Client: What surface does the minibinder cover on this pentapeptide repeat-containing protein?

The target: MEFLQCRGIGWQLELAQAQDVFVEDSRLDYAVLRIEKVKGHLVLSGCSLREAVITGDVSNVLFTDCDLTGAEFQATRAAGCDLRGSELTGARGLLTLRGATLDASQASSAAAAIVTDAGLLLGD

The starting binder: VENEIVLNFGFDAGDFSEADARALSNLFRRLQQASDPDRRERLARDIEDIAREFERERRRRRQ

A model of the two together, with the target as the first chain:
């Protein structure tokens, strides 16, 4: 199943059983994605997910070249989740993504997001 | 903390699809629950812009 260039701003999406779902070039700002079970592939590519809330089992989910600025993760499982290439500035709940993959280019924004989420202030 | 929202953009529920109306309702709920003043202000501006975009797209589809 493919979603191409969709306007999903503020949508509440429940993926009870997702198998081979591809979301491409779509606007999901402020969306709530509740993921219960992924069979096969779930790939979000080139999507805007600014301020989205992503909950549930994100194991093996790929967020490729997505804008996750200010997104909130409330993951229950995240082994094999891949966030490489995605923007994580201001994201929250990154500590719920145990087992997810980042690349070195994301390390500083991920660290800043985790520190801020813990209540520490980042000075000039 | 003030959570009051005044809808004065000249649109009503009849101008939106059911899905668009639910999306706007979710954004308003987020606004009412936001405690950080800066985040609330950004969200209020975003809601206004999004609602205008939804109205414009709905008008195009009616043509």
């Amino acid at each position: 199943m493919e979603f191409l260039q969709c306007r999903g701003i503020g949508w509440q999406l429940e993926l009870a059983q997702a198998q081979d779902v591809f979301v491409e070039d779509s606007r999901l700002d402020y969306a709530v994605l509740r993921i219960e079970k992924v069979k096969g592939h779930l790939v979000l590519s080139g999507c805007s997910l600014r301020e989205a809330v992503i909950t549930g089992d994100v194991s093996n989910v790929l967020f490729t070249d997505c804008d996750l600025t200010g997104a909130e993760f409330q993951a229950t499982r995240a082994a094999g989740c891949d966030l490489r290439g995605s923007e994580l500035t201001g994201a929250r709940g990154l500590l719920t993504l145990r087992g997810a993959t980042l690349d070195a280019s994301q390390a500083s924004s991920a660290a800043a997001a985790i520190v801020t989420d813990a209540g520490l202030l980042l000075g000039d | 903390v003030e959570n009051e929202i005044v809808l004065n953009f000249g649109f009503d529920a009849g101008d939106f699809s059911e899905a668009d109306a639910r999306a706007l309702s979710n954004l308003f709920r987020r606004l009412q629950q936001a405690s950080d003043p800066d985040r609330r202000e950004r969200l209020a501006r975003d809601i206004e812009d999004i609602a205008r975009e939804f109205e414009r797209e709905r008008r195009r589809r009616r043509q």

Consultant: The site is a patch of loops and adjoining strands, with both nonpolar and charged side chains. All structures and outcomes here are computed rather than measured, so experiments might show something different.

Client: Compare each design with the incumbent, the best so far. What does mutating binder glutamate 53 to proline do?

Consultant: It is expected to hurt. Neither version docks convincingly, so contacts cannot explain it, though proline may disrupt helix 3.

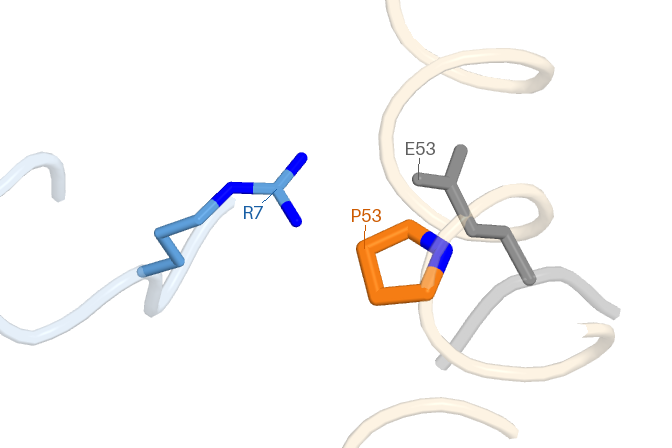
Glutamate 53 to proline near target Arg7, with the old binder overlaid on the new pose (old side chain gray, new orange, target blue). Dashes in these pictures mark polar contacts in a single prediction; only those that persist from model to model count as bonds in the text.

Client: And leucine 27 to alanine, arginine 30 to leucine and glutamate 57 to aspartate?

Consultant: Together they are computed to be unfavorable. These mutations span helices 2 and 3, and there is no reliable interface to interpret.

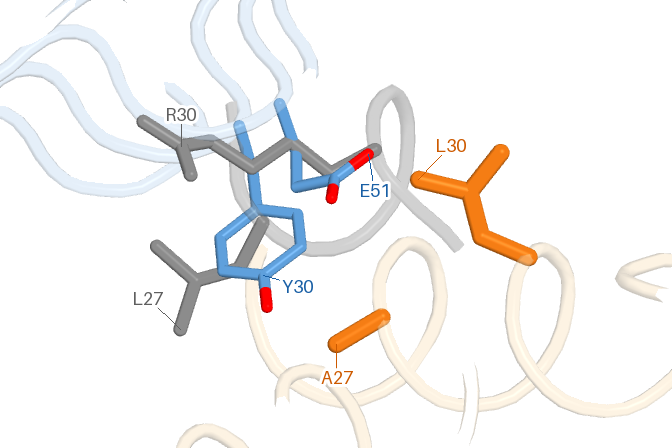
Arginine 30 to leucine and leucine 27 to alanine, overlaid near target Tyr30 and Glu51.

Client: What about glutamate 53 to aspartate?

Consultant: This design is less likely to bind, by the model. Its placement stays uncertain; aspartate's weaker helix preference may contribute.

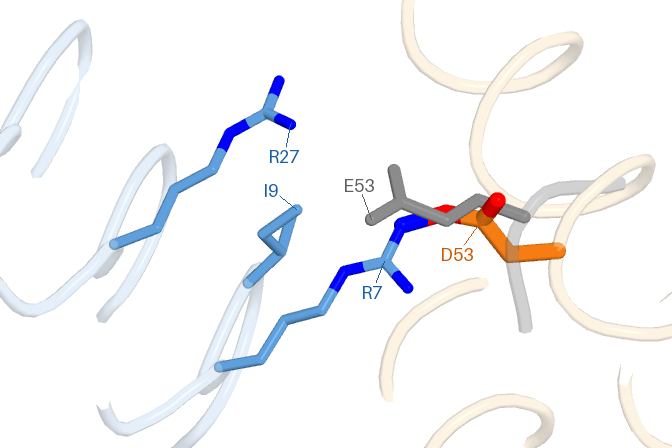
Glutamate 53 to aspartate, with target Arg7, Ile9 and Arg27.

Client: Arginine 39 to histidine, phenylalanine 54 to valine and glutamate 57 to lysine?

Consultant: The set is predicted to impair binding. All lie in helix 3, but without dependable docking the cause is unclear.

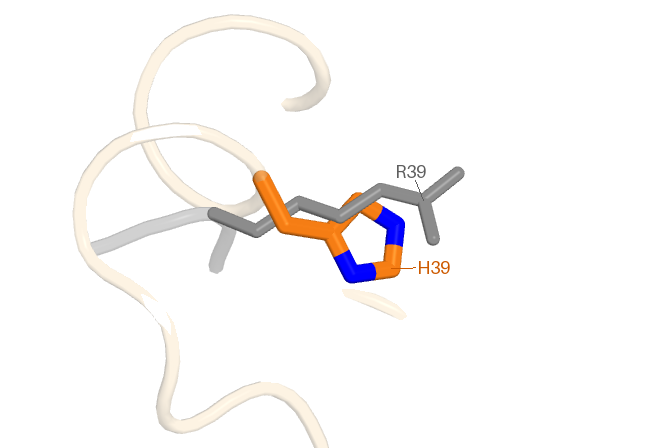
Arginine 39 to histidine, overlaid, with no target residue near enough to draw.

Client: Alanine 23 to glycine, arginine 30 to alanine and arginine 39 to histidine?

Consultant: These are expected to hurt, so the start remains the incumbent. Glycine may loosen helix 2, but no trustworthy contacts offer an explanation.

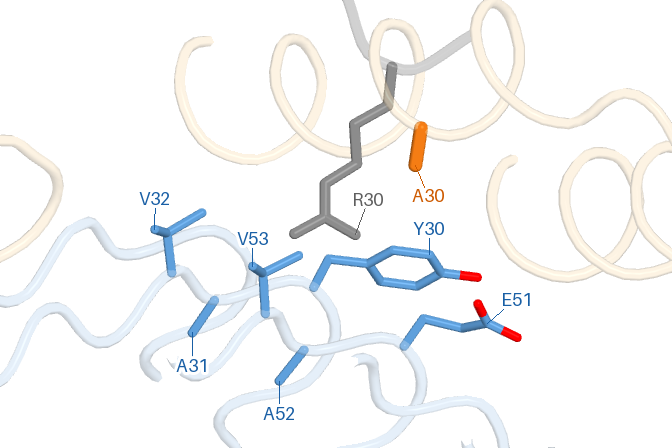
Arginine 30 to alanine, with target residues including Tyr30, Ala31 and Glu51.

Client: What does glutamate 57 to aspartate do alone?

Consultant: It is predicted to improve binding greatly, and is carried forward. The binder now docks with confidence, and its Asp57 in helix 3 forms a salt bridge with target Arg7. The same charge on a side chain one carbon shorter may fit that arginine better. The earlier design containing this mutation also replaced binder Leu27 and Arg30, which plausibly masked the benefit.

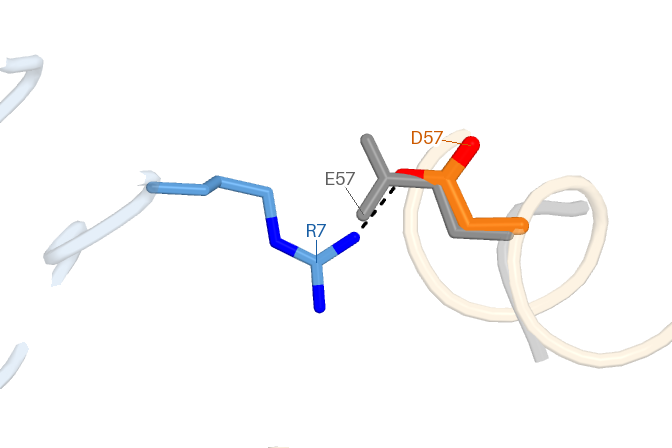
Glutamate 57 to aspartate, with target Arg7.

Client: How about leucine 27 to isoleucine?

Consultant: That is computed to be strongly unfavorable. Leu27, in binder helix 2, rests against target Gly10 and Tyr30; with isoleucine, reliable docking disappears. Branching nearer the backbone may fit poorly in this incumbent.

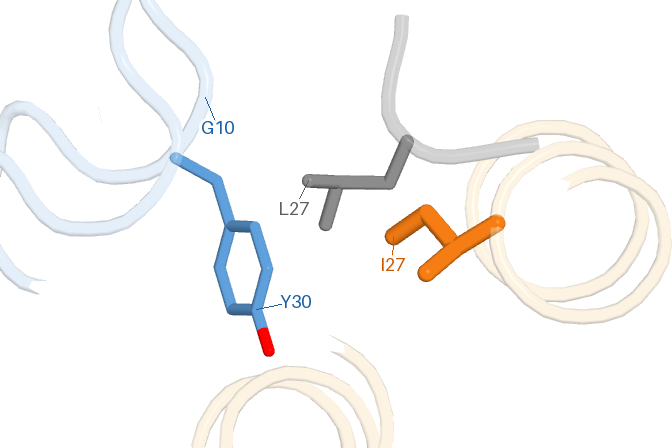
Leucine 27 to isoleucine, overlaid on the earlier pose beside target Gly10 and Tyr30.

Client: Phenylalanine 28 to leucine, leucine 43 to isoleucine and glutamate 55 to lysine?

Consultant: This design is predicted to stabilize the complex and becomes the incumbent. Binder position 43, in helix 3, meets target Tyr30 before and after, while positions 28 and 55 make no lasting target contact. Binder Leu27 and Phe54 gain contact with target Ile9, suggesting the helices settle differently, though no single mutation can take credit.

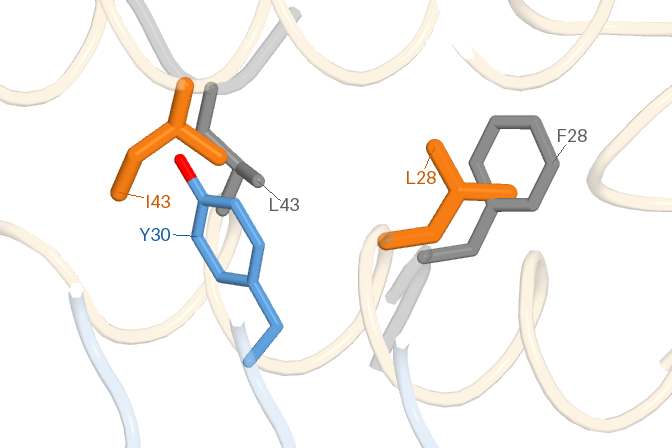
Leucine 43 to isoleucine and phenylalanine 28 to leucine, with target Tyr30.

Client: And leucine 27 to isoleucine in this background?

Consultant: Predicted binding is about unchanged, and leucine stays. Leucine touches target Ile9 and Tyr30, whereas isoleucine touches Gly10 and Tyr30. Tolerance for this mutation apparently depends on the surrounding binder residues.

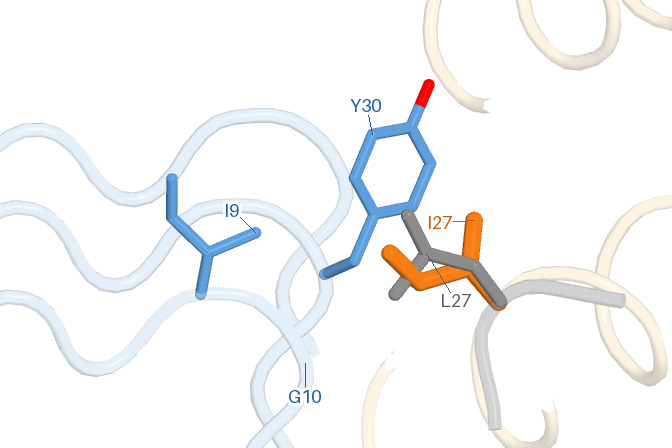
Leucine 27 to isoleucine, with target Ile9, Gly10 and Tyr30.

Client: Arginine 30 to phenylalanine, glutamate 53 to tryptophan and aspartate 57 to glutamine?

Consultant: They are expected to hurt badly. In the incumbent, Arg30 lies against target Tyr30 and hydrogen-bonds to the backbone of target Tyr30, Ala31 and Glu51. Binder Glu53 and Asp57 form salt bridges with target Arg27 and Arg7, respectively. All three charges go at once, and docking becomes uncertain.

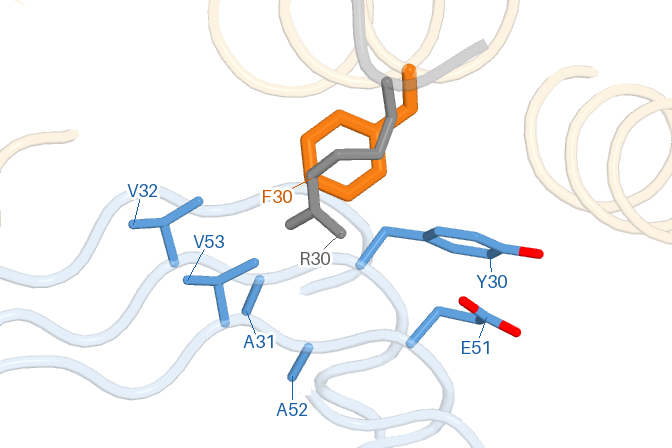
Arginine 30 to phenylalanine, with target residues including Tyr30, Ala31 and Glu51.

Client: Alanine 19 to glutamate?

Consultant: It is computed to be roughly neutral and is not kept. Alanine, in helix 2, has no persistent target contact, and glutamate only grazes target Trp11, probably too little to matter.

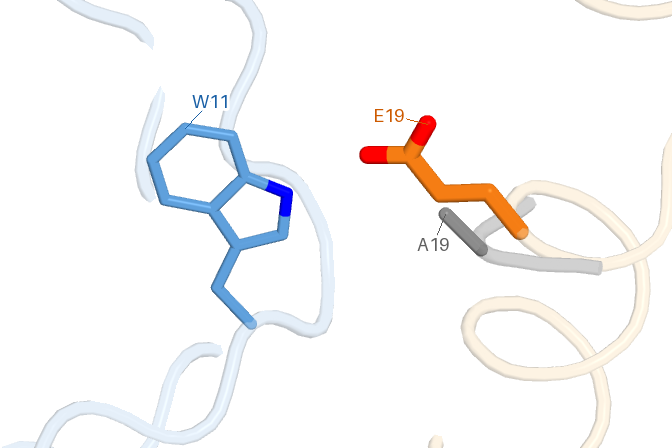
Alanine 19 to glutamate, with target Trp11.

Client: Arginine 29 to phenylalanine, arginine 30 to serine and arginine 39 to glutamate?

Consultant: By the model, this design is far less likely to bind, and it has no settled placement. Binder Arg29 only brushes target Gln12, but Arg30 supplies those backbone bonds and Arg39 pairs with target Glu51. Glutamate could turn that attraction into repulsion, although the effects cannot be separated.

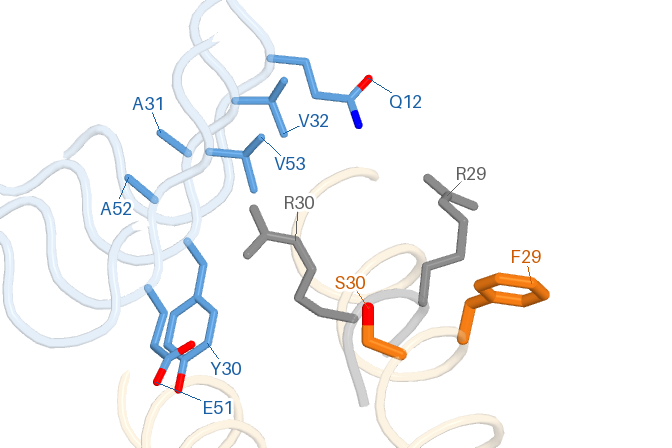
Arginine 30 to serine and arginine 29 to phenylalanine, overlaid near target Gln12, Tyr30 and Glu51.

Client: Arginine 42 to valine?

Consultant: It is predicted to destabilize the complex. Binder Arg42 skims target Tyr30 and Glu51, while valine holds no contact. Such light contacts explain little; losing positive charge near Glu51, or weakening helix 3, may matter.

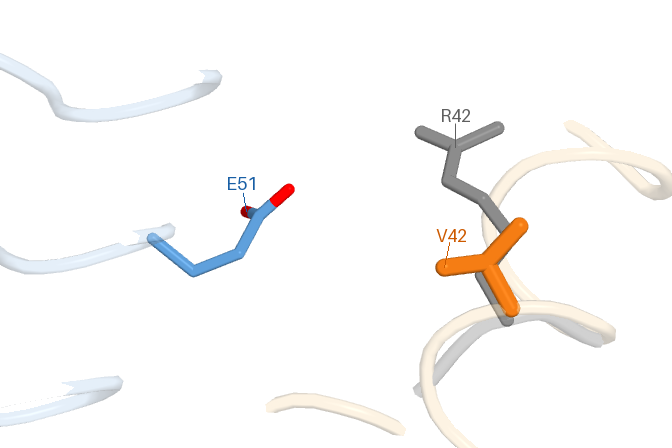
Arginine 42 to valine, with target Glu51.

Client: Arginine 30 to glutamate?

Consultant: This is predicted to impair binding severely, leaving no credible docking. Glutamate cannot donate arginine's hydrogen bonds to the target backbone, and may repel target Glu51. Here the effect of position 30 is isolated.

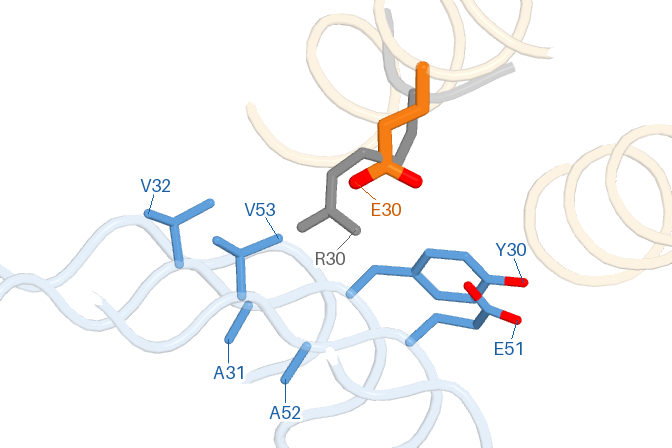
Arginine 30 to glutamate, overlaid near target Tyr30, Ala31 and Glu51.

Client: Asparagine 26 to valine, arginine 30 to glutamine and phenylalanine 54 to tyrosine?

Consultant: The combination is computed to be very unfavorable. Asn26, in binder helix 2, hydrogen-bonds to the target's Gly10 backbone and leans on its Gln12; binder Phe54 covers target Arg7 and Ile9. With these and Arg30 replaced, no clear interface remains, perhaps partly because valine's side chain cannot hydrogen-bond.

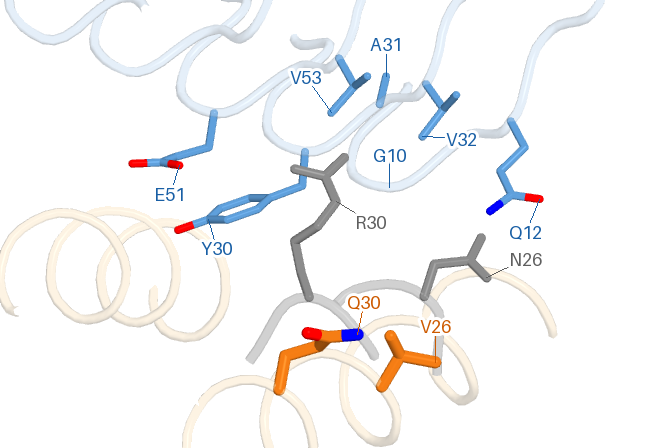
Arginine 30 to glutamine and asparagine 26 to valine, overlaid near target Gly10, Gln12 and Tyr30.

Client: Leucine 27 to histidine, arginine 39 to phenylalanine and aspartate 57 to threonine?

Consultant: These are predicted to destabilize the complex greatly. Docking becomes unreliable, plausibly because a polar ring replaces leucine against target Ile9 and Tyr30 while target Glu51 and Arg7 each lose a salt-bridge partner.

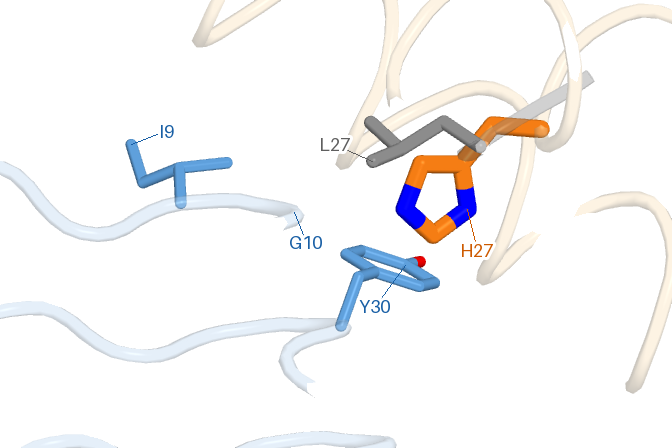
Leucine 27 to histidine, overlaid near target Ile9, Gly10 and Tyr30.

Client: Aspartate 20 to glutamate?

Consultant: It is expected to hurt a great deal. Asp20, in binder helix 2, forms a salt bridge with target Arg7, and with glutamate the binder finds no assured position. Since charge is preserved, side-chain length seems to matter.

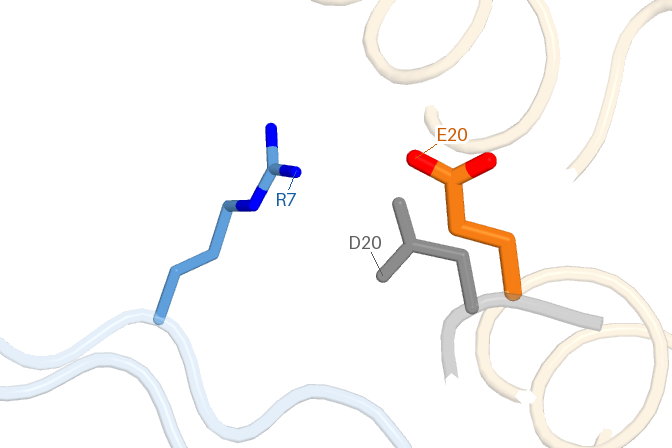
Aspartate 20 to glutamate, with target Arg7.

Client: Glycine 14 to serine, alanine 19 to glutamate and alanine 23 to asparagine?

Consultant: This set is computed to be favorable and is kept. Binder loop position 14 has no stable target contact either way, Glu19 now grazes target Trp11, and position 23 in helix 2 still sits against target Gly10. Glu19 alone is about neutral, which hints at the other mutations or a joint effect, but the contacts do not settle it.

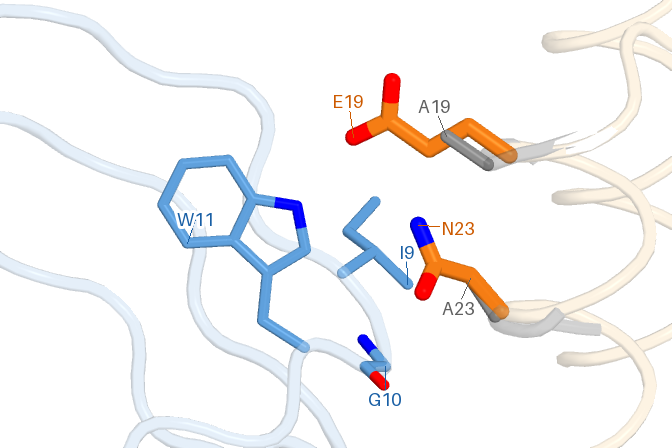
Alanine 23 to asparagine and alanine 19 to glutamate, with target Ile9, Gly10 and Trp11.

Client: Which design is best overall?

Consultant: That one, which is far more likely to bind than the start, by the model, and has a confidently predicted interface. It carries Ser14, Glu19, Asn23, Leu28, Ile43, Lys55 and Asp57.

Its sequence: VENEIVLNFGFDASDFSEEDARNLSNLLRRLQQASDPDRRERIARDIEDIAREFKRDRRRRRQ

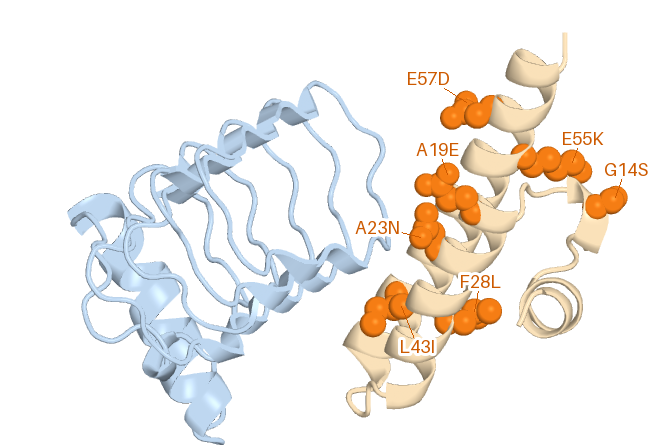
The final complex, with the target pale blue, the binder pale orange and side chains differing from the start as orange spheres.

Client: So what does this target want from a binder?

Consultant: The predictions favor acids facing its arginines: short aspartates at binder positions 20 and 57 for target Arg7, and glutamate at 53 for target Arg27. They favor nonpolar binder residues, Leu27, Ile43, Ile50 and Phe54, over the patch formed by target Ile9 and Tyr30. Binder Arg30 and Asn26 bond to the target backbone, binder Asp46 bonds to target Tyr30, and binder Arg39 pairs with target Glu51, with Arg42 worth keeping nearby. Support for Asp46 and Ile50 comes from modelled contacts alone.

The predictions disfavor lengthening aspartate 20 or 57, reversing the charge at 30, and stripping several polar contacts together. Even a conservative mutation, such as leucine 27 to isoleucine, needs judging in the binder that will carry it.